Q: The target is a cystatin domain-containing protein from cotton, Gossypium: MGKDALIEGWTSIKNIKDPHVTEITEFAVDEHNTQLKGSLKLEEVVKGETQVISGINYKLVLQAKDGTADNSYEAVVWEKAWLKFRKLTSFTLVKG

The starting design is an 86-residue minibinder: SAAERARRRRIRRRLSALLRIHELAVDAGDRDRARRARRRILELDRYLNGVAPLPHVERLSAGDDEMARRYGIEYSDAEARRLARQ

Computed backbone of the complex, before any changes:
């Protein structure tokens, strides 16, 4: 049993253009660039899901330019908005 | 529309408050409020994602307000700070 966080299933984001979704995605790209000394430039959020946990997990597929290449990436960001907390927990290149 | 964007911002503030309320209710052993908060959190998340309509969610806001008063939670702060950055 133990002390459990709120953990639910994933729900698709149909409103992919929601400004908050864009904001979370920009955070993910900026954090990735900081951690890996990269220079990705966000071009588009392609799709995503949210998971209600102690906060909100966002799993987002985005397109970003890496110098001369356009690539797709998957990012996972955990947000607790009332704490102004965001953590990039995963950022991976998507191979079609 | 501007009205729909304002509504989504209002609902996102409420979602953030309910997430905090849920944590407080669990810590207090308040199973009824934890369950009610969980249900509301899921409803609001689905609305914000665009997969569910809002009408019934708005009609249940009195319960949200009671839970907020119980734990001393106000809805306004996170959205105000976000707007200050825009």
């Amino acid at each position: 049993m133990g002390k459990d966080a709120l953990i639910e299933g994933w729900t698709s984001i149909k409103n992919i253009k929601d400004p908050h979704v864009t904001e979370i995605t920009e955070f993910a790209v900026d954090e990735h660039n900081t951690q890996l000394k990269g220079s990705l430039k966000l071009e588009e959020v392609v799709k995503g899901e949210t998971q209600v946990i102690s906060g909100i997990n966002y799993k987002l597929v985005l397109q970003a330019k890496d110098g001369t290449a356009d690539n797709s990436y998957e990012a996972v960001v955990w947000e607790k908005a009332w704490l102004k907390f965001r953590k990039l927990t995963s950022f991976t290149l998507v191979k079609g | 529309s501007a009205a729909e964007r304002a509504r989504r911002r209002r609902i996102r503030r409420r979602l953030s408050a309910l997430l905090r309320i849920h944590e407080l209710a669990v810590d207090a052993g308040d199973r009824d409020r934890a369950r009610r908060a969980r249900r509301r959190i899921l409803e609001l998340d689905r609305y914000l994602n665009g997969v569910a309509p809002l009408p019934h969610v708005e009609r249940l806001s009195a319960g949200d307000d009671e839970m907020a008063r119980r734990y001393g939670i106000e809805y306004s702060d996170a959205e105000a700070r976000r707007l200050a950055r825009q």

Where does it sit?

A: Two of its helices cover a site that includes the target's strand residues Thr50, Val52 and Tyr58, the loop around Lys14, and the helical residues His20 and Trp82. These structures and all the binding effects, however believable, are computed rather than measured.

Q: Does Leu19Ala/His22Ala in the binder weaken or strengthen binding?

A: It greatly weakens predicted binding. In the first helix, Leu19 rests against target Gly55, Ile56 and Trp82, and His22 against target Leu6. Alanines offer less packing surface, and no reliable complex emerges.

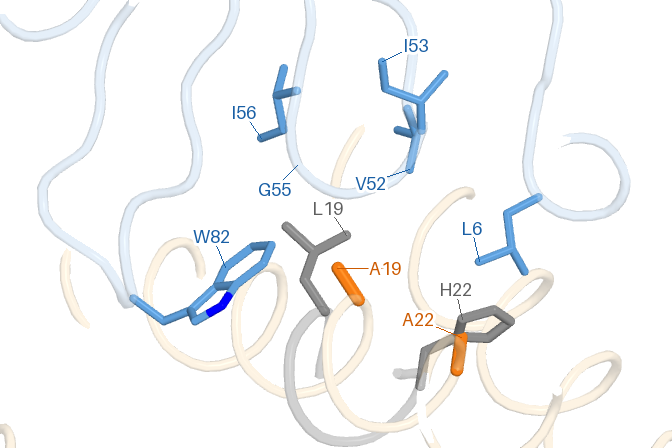
Leu19Ala/His22Ala near target Leu6, Ile56 and Trp82, with old side chains gray, new ones orange and target residues blue. In every panel, a dashed line is a polar contact in that particular model; only those that persist from model to model count as bonds in the text.

Q: After Arg20Val/Arg38Trp, does the design bind more or less avidly?

A: Far less avidly, the prediction says. Binder Arg20 lies against target Trp82, while Arg38, in the second helix, touches target Leu6 and pairs with Glu8. Tryptophan cannot form that salt bridge, though either mutation could be responsible.

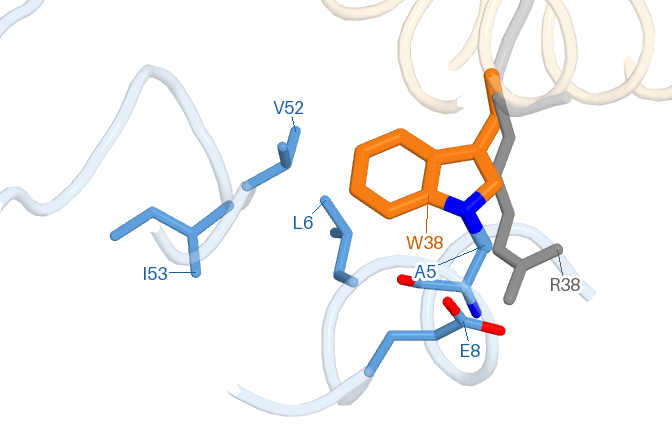
Arg38Trp near target Leu6, Glu8 and Val52.

Q: Does Arg20Glu reduce the binder's hold?

A: No, the predicted hold becomes firmer, making this the best design so far. Glu20 still lies against target Trp82, and binder Ser16 gains a hydrogen bond to that residue's backbone. Binder Glu23 trades its salt bridge with target Lys80 for a hydrogen bond to Ser54 and contact with Trp82. These gains apparently outweigh the losses, which include binder Leu48's backbone hydrogen bond to target Asn15.

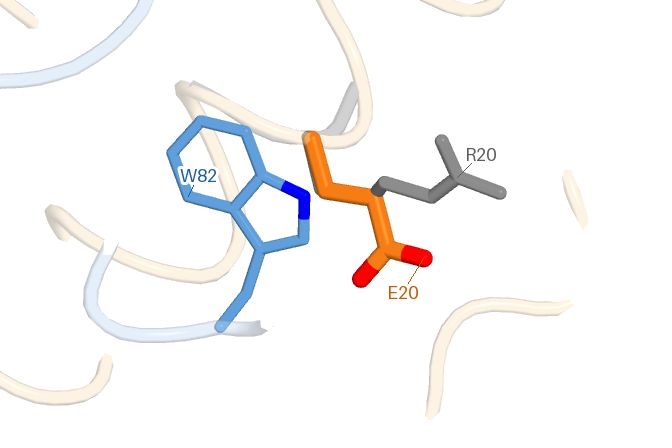
Arg20Glu beside target Trp82.

Q: With Glu20 carried forward, does Arg12His/Asp45Ile weaken or strengthen binding?

A: It sharply weakens modelled binding. Binder Arg12 pairs with target Asp18 and leans on His20; binder Asp45 hydrogen-bonds to target Thr50 and touches Val52. Histidine is shorter and mostly neutral, and isoleucine's side chain cannot hydrogen-bond, so both attachments may suffer.

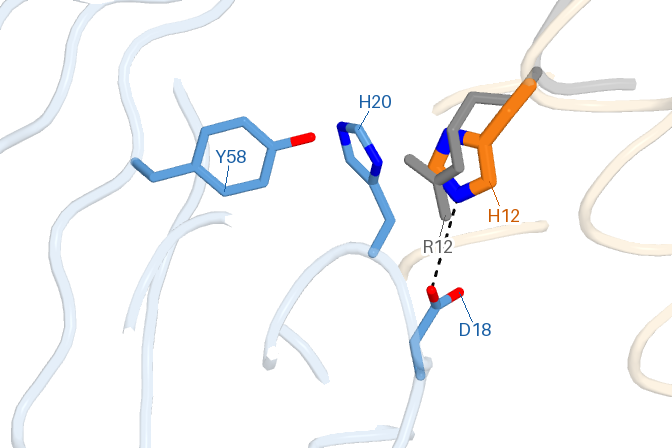
Arg12His near target Asp18, His20 and Tyr58.

Q: Is binding more or less avid after Arg31Pro?

A: Less avid, as computed. Neither residue keeps a consistent contact with the target, so contacts don't explain it. Proline may disturb the binder's second helix, where it sits.

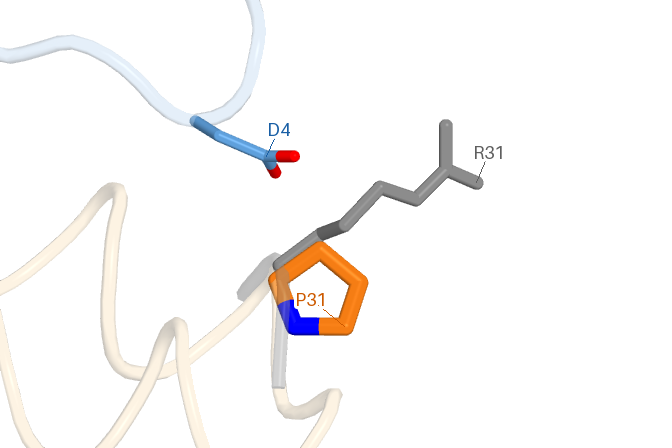
Arg31Pro with target Asp4.

Q: Does Arg8Ser/Val51Ser loosen the hold?

A: Yes, the expected hold is much reduced. Binder Arg8 forms a salt bridge with target Asp18, and Val51, in the loop after the second helix, rests on target Lys14. Serine supplies neither the charge nor the nonpolar bulk, and this step cannot separate the two effects.

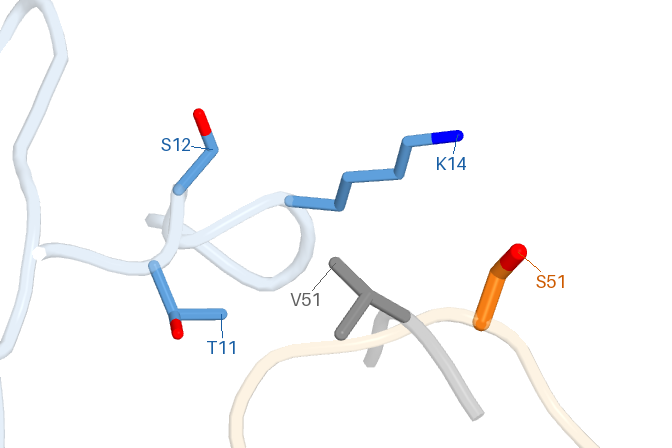
Val51Ser laid onto the earlier design's pose, near target Thr11, Ser12 and Lys14.

Q: Does His22Ala alone weaken or strengthen binding?

A: It weakens predicted binding severely, leaving no dependable placement. The binder's histidine ring lies against target Leu6, which alanine probably cannot reach. This mutation might suffice to explain the first step.

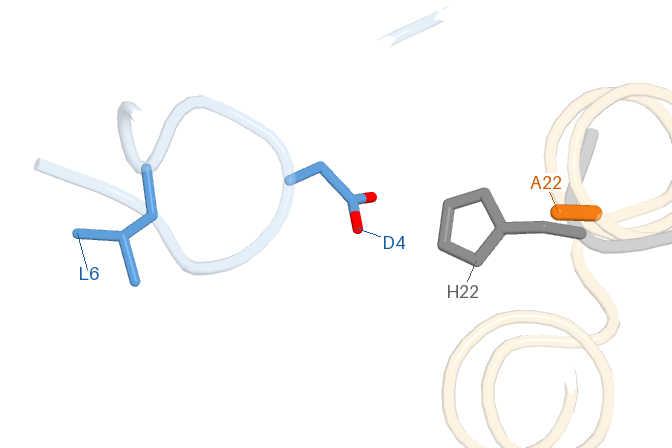
His22Ala near target Asp4 and Leu6.

Q: After Glu20Gly/Arg31Met, is binding more or less avid?

A: Far less avid, by prediction. Glycine removes the side chain that meets target Trp82 and may loosen the first helix. Binder Arg31 has no regular partner on the target, but its replacement could still contribute.

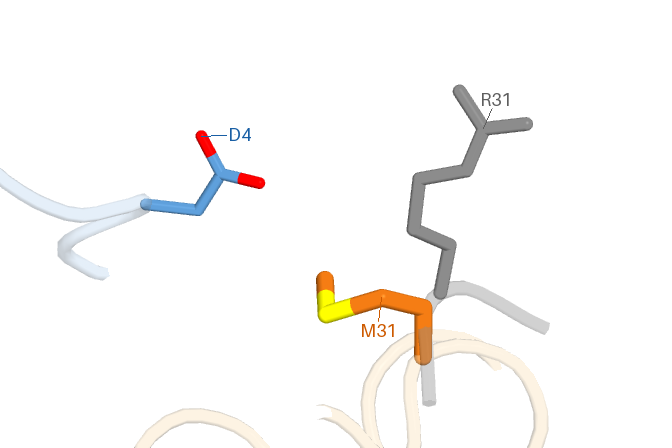
Arg31Met with target Asp4.

Q: Does Arg12Asn/Glu20Val reduce the hold?

A: Yes, the computed hold drops steeply. Asparagine lacks the charge and reach that binder Arg12 brings to target Asp18 and His20. Valine, branched near the backbone, may fit against target Trp82 less well than glutamate does.

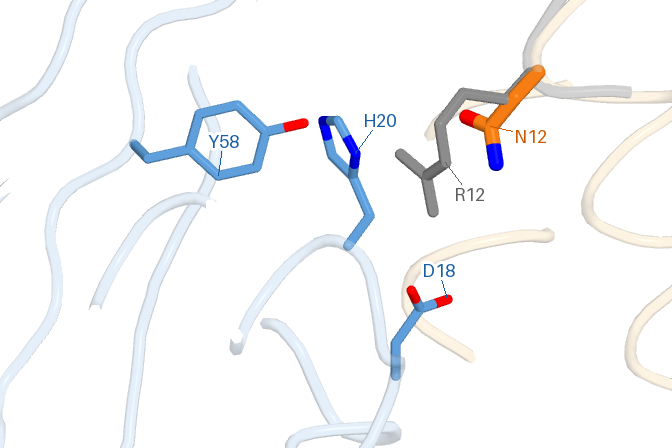
Arg12Asn laid onto the earlier design's pose, near target Asp18, His20 and Tyr58.

Q: Does Ser16Asp/Arg46His weaken or strengthen binding?

A: It strengthens predicted binding, and both mutations join Glu20 in the best design so far. Binder position 16 exchanges its hydrogen bond to the target's Trp82 backbone for packing against Ala81. Where binder Arg46 only grazes target Thr11, His46 packs against it and forms a hydrogen bond. The compact polar ring plausibly suits threonine, though neither mutation is tested alone.

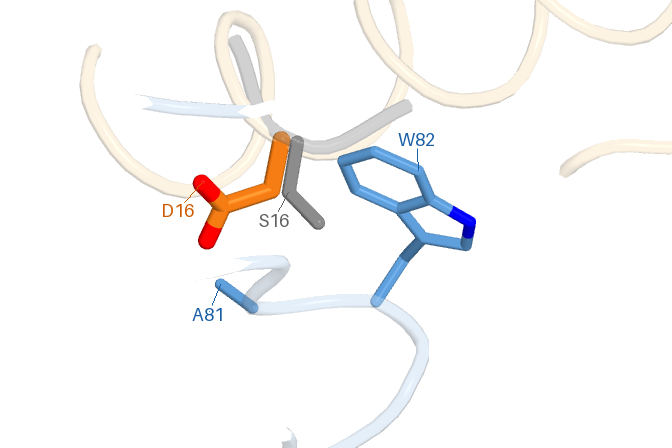
Ser16Asp near target Ala81 and Trp82.

Q: After Glu20Val/Asn49Tyr, does that design bind more or less avidly?

A: Much less avidly, the modelling suggests. Binder Asn49 nestles against target Ile13, makes backbone-to-backbone hydrogen bonds with Lys14 and Asn15, and hydrogen-bonds to Thr50. A bulky tyrosine may disrupt that arrangement, while valine may disturb the contact with target Trp82.

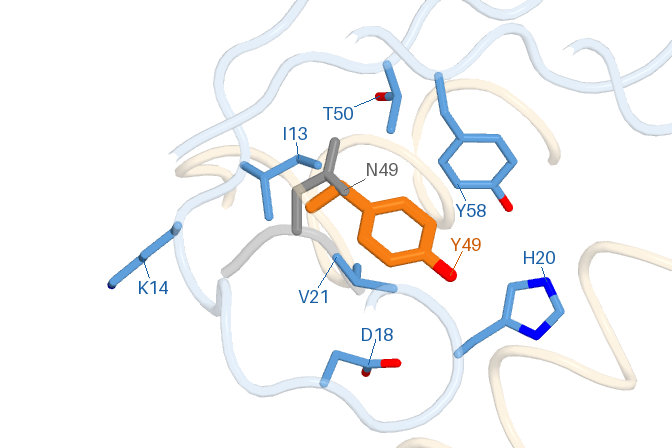
Asn49Tyr near target Ile13, Lys14 and Thr50.

Q: Does Arg8Ser by itself reduce the hold?

A: No, the predicted hold is about the same, and Arg8 stays. The salt bridge to target Asp18 disappears with nothing in its place, so it seems dispensable. That casts suspicion on Val51Ser in the earlier pair, although the surrounding design differs.

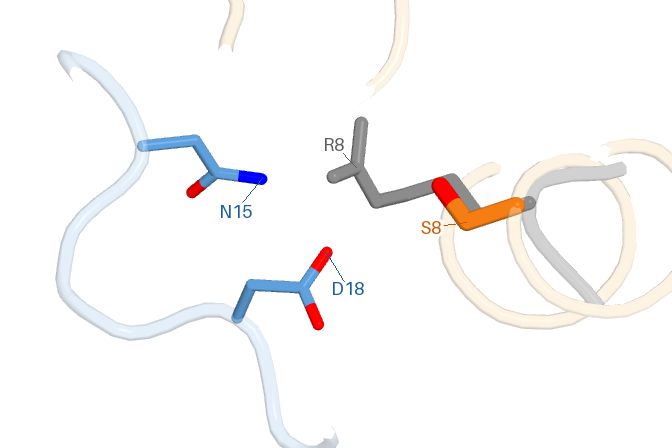
Arg8Ser near target Asn15 and Asp18.

Q: Does His22Asp/Gly50Asp weaken or strengthen binding?

A: It greatly weakens computed binding. Aspartate is probably a poor substitute for a ring against the target's nonpolar Leu6. Binder Gly50 only brushes target Lys14, but its loop may need glycine's backbone freedom.

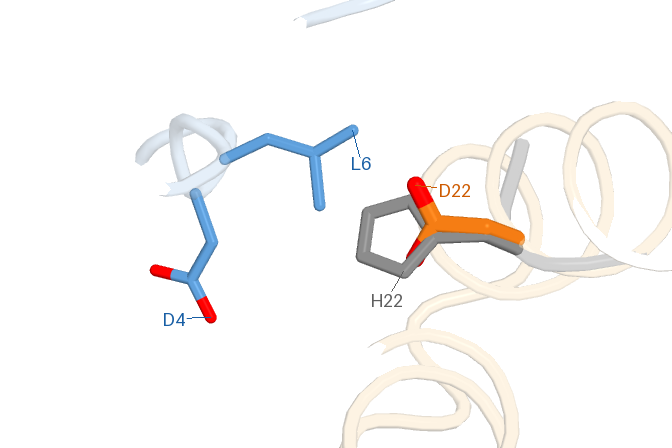
His22Asp near target Asp4 and Leu6.

Q: Is binding more or less avid with Glu20Lys/Glu23Thr?

A: Far less avid, as modelled. Binder Lys20 still meets target Trp82, but Thr23 scarcely reaches it and loses the hydrogen bond to target Ser54. Replacing two acids also makes this patch more positive, which may be unfavorable near target Lys80.

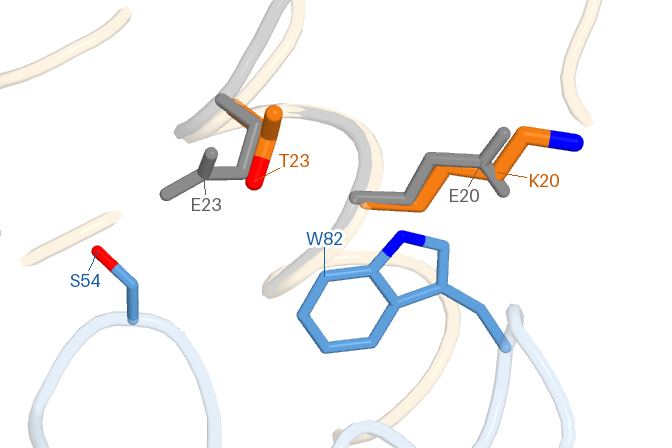
Glu20Lys/Glu23Thr near target Ser54 and Trp82.

Q: Does Arg12Gln lessen the hold?

A: Yes, the predicted hold falls a long way. Binder Arg12 lies against target His20 and hydrogen-bonds to Tyr58; glutamine merely skims the former and loses the bond. Arginine's length and flat, charged tip appear important here.

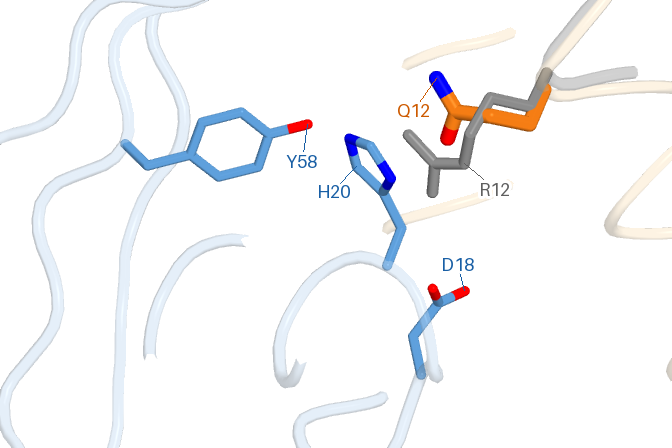
Arg12Gln near target Asp18, His20 and Tyr58.

Q: Does Glu23Ile/Asn49Asp weaken or strengthen binding?

A: It weakens expected binding drastically, with no convincing complex. Isoleucine cannot reproduce binder Glu23's hydrogen bond to target Ser54. Aspartate keeps binder Asn49's shape but replaces a hydrogen-bond donor with a charge near target Thr50. Either could be costly.

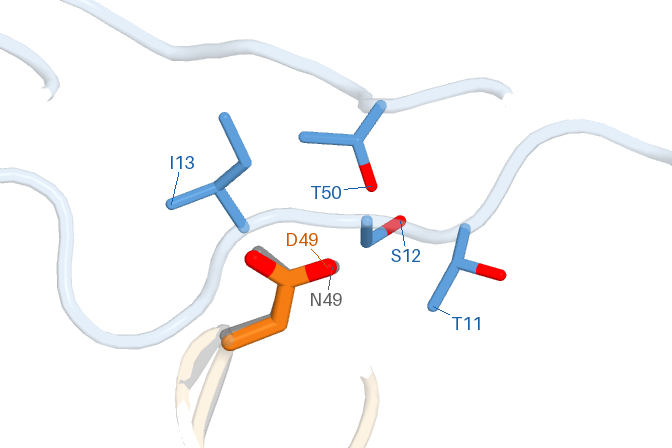
Asn49Asp laid onto the earlier design's pose, near target Ile13 and Thr50.

Q: After Asp45Leu, is binding more or less avid?

A: Less avid, by prediction. Leucine loses the hydrogen bond to target Thr50 and only grazes Thr50, Val52 and Ile56. Binder Leu42 also loses its packing against target Val52. Even beside nonpolar strand residues, a short polar side chain seems to seat the helix better.

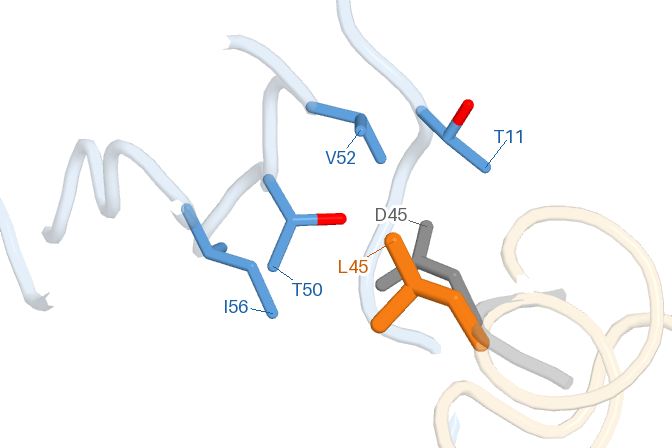
Asp45Leu near target Thr50, Val52 and Ile56.

Q: Does Leu19Gly/Glu23Asp reduce the hold?

A: No, the computed hold becomes firmer, and both mutations are kept. Glycine gives up leucine's packing against target Gly55 and Ile56 and hardly meets Trp82. Binder Asp23 retains the contacts with target Ser54 and Trp82 and adds a salt bridge to Lys80. Perhaps the shorter acid fits better with less bulk nearby, but the gain belongs to the pair.

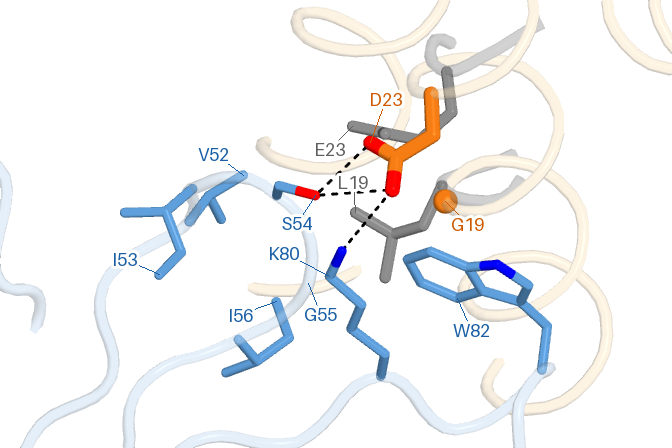
Leu19Gly/Glu23Asp near target Ser54, Ile56, Lys80 and Trp82.

Q: Does Arg8His/Arg12Ser weaken or strengthen binding?

A: It weakens predicted binding heavily. Both binder arginines pair with target Asp18, and Arg12 also engages target His20 and Tyr58. The earlier single mutations suggest that losing Arg12 is the larger problem.

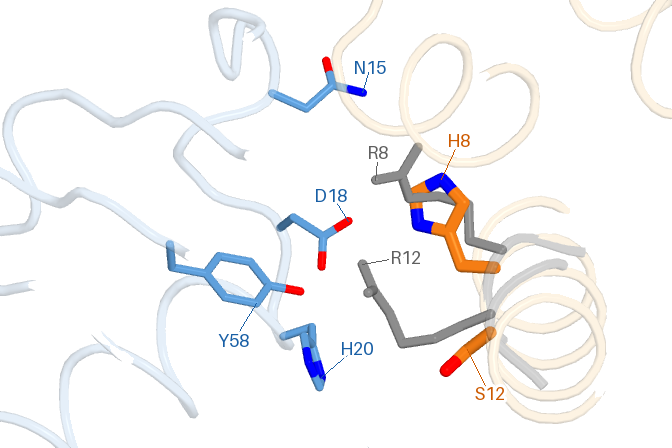
Arg8His/Arg12Ser laid onto the earlier design's pose, near target Asp18, His20 and Tyr58.

Q: Which design ranks highest overall?

A: The one carrying Ser16Asp/Leu19Gly/Arg20Glu/Glu23Asp/Arg46His, predicted to bind far better than the start: SAAERARRRRIRRRLDALGEIHDLAVDAGDRDRARRARRRILELDHYLNGVAPLPHVERLSAGDDEMARRYGIEYSDAEARRLARQ

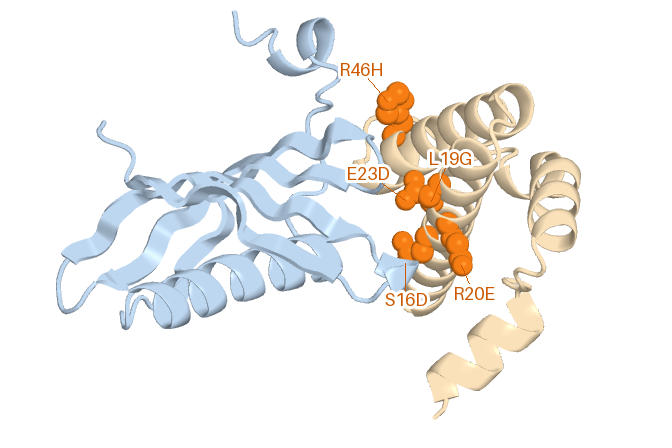
The whole final complex, with the target pale blue, the binder pale orange and side chains that differ from the start as orange spheres.

Q: What does this target want from a binder?

A: On the binder's first helix, the predictions favor arginine at 12, reaching target Asp18, His20 and Tyr58. They also favor acids at 16, 20 and 23, facing target Ser54, Lys80, Ala81 and Trp82, with glycine at 19 accompanying aspartate at 23. Binder Arg8 looks replaceable, whereas His22 seems worth keeping, although it has no consistent contact in the final complex.

On the second helix, they favor compact hydrogen-bonding residues: Asp45 and Asn49 for target Thr50, and His46 for target Thr11. Alongside these, the binder's nonpolar Ile41 and Leu42 cover target Val52, and its loop residue Val51 now rests on target Thr11.

They argue against shortening binder Arg12, removing the ring at 22, or placing leucine at 45 or proline at 31. Positive charge at 20 also looks unfavorable, as does replacing Asn49 or Val51, though the evidence for those last two comes only from paired mutations.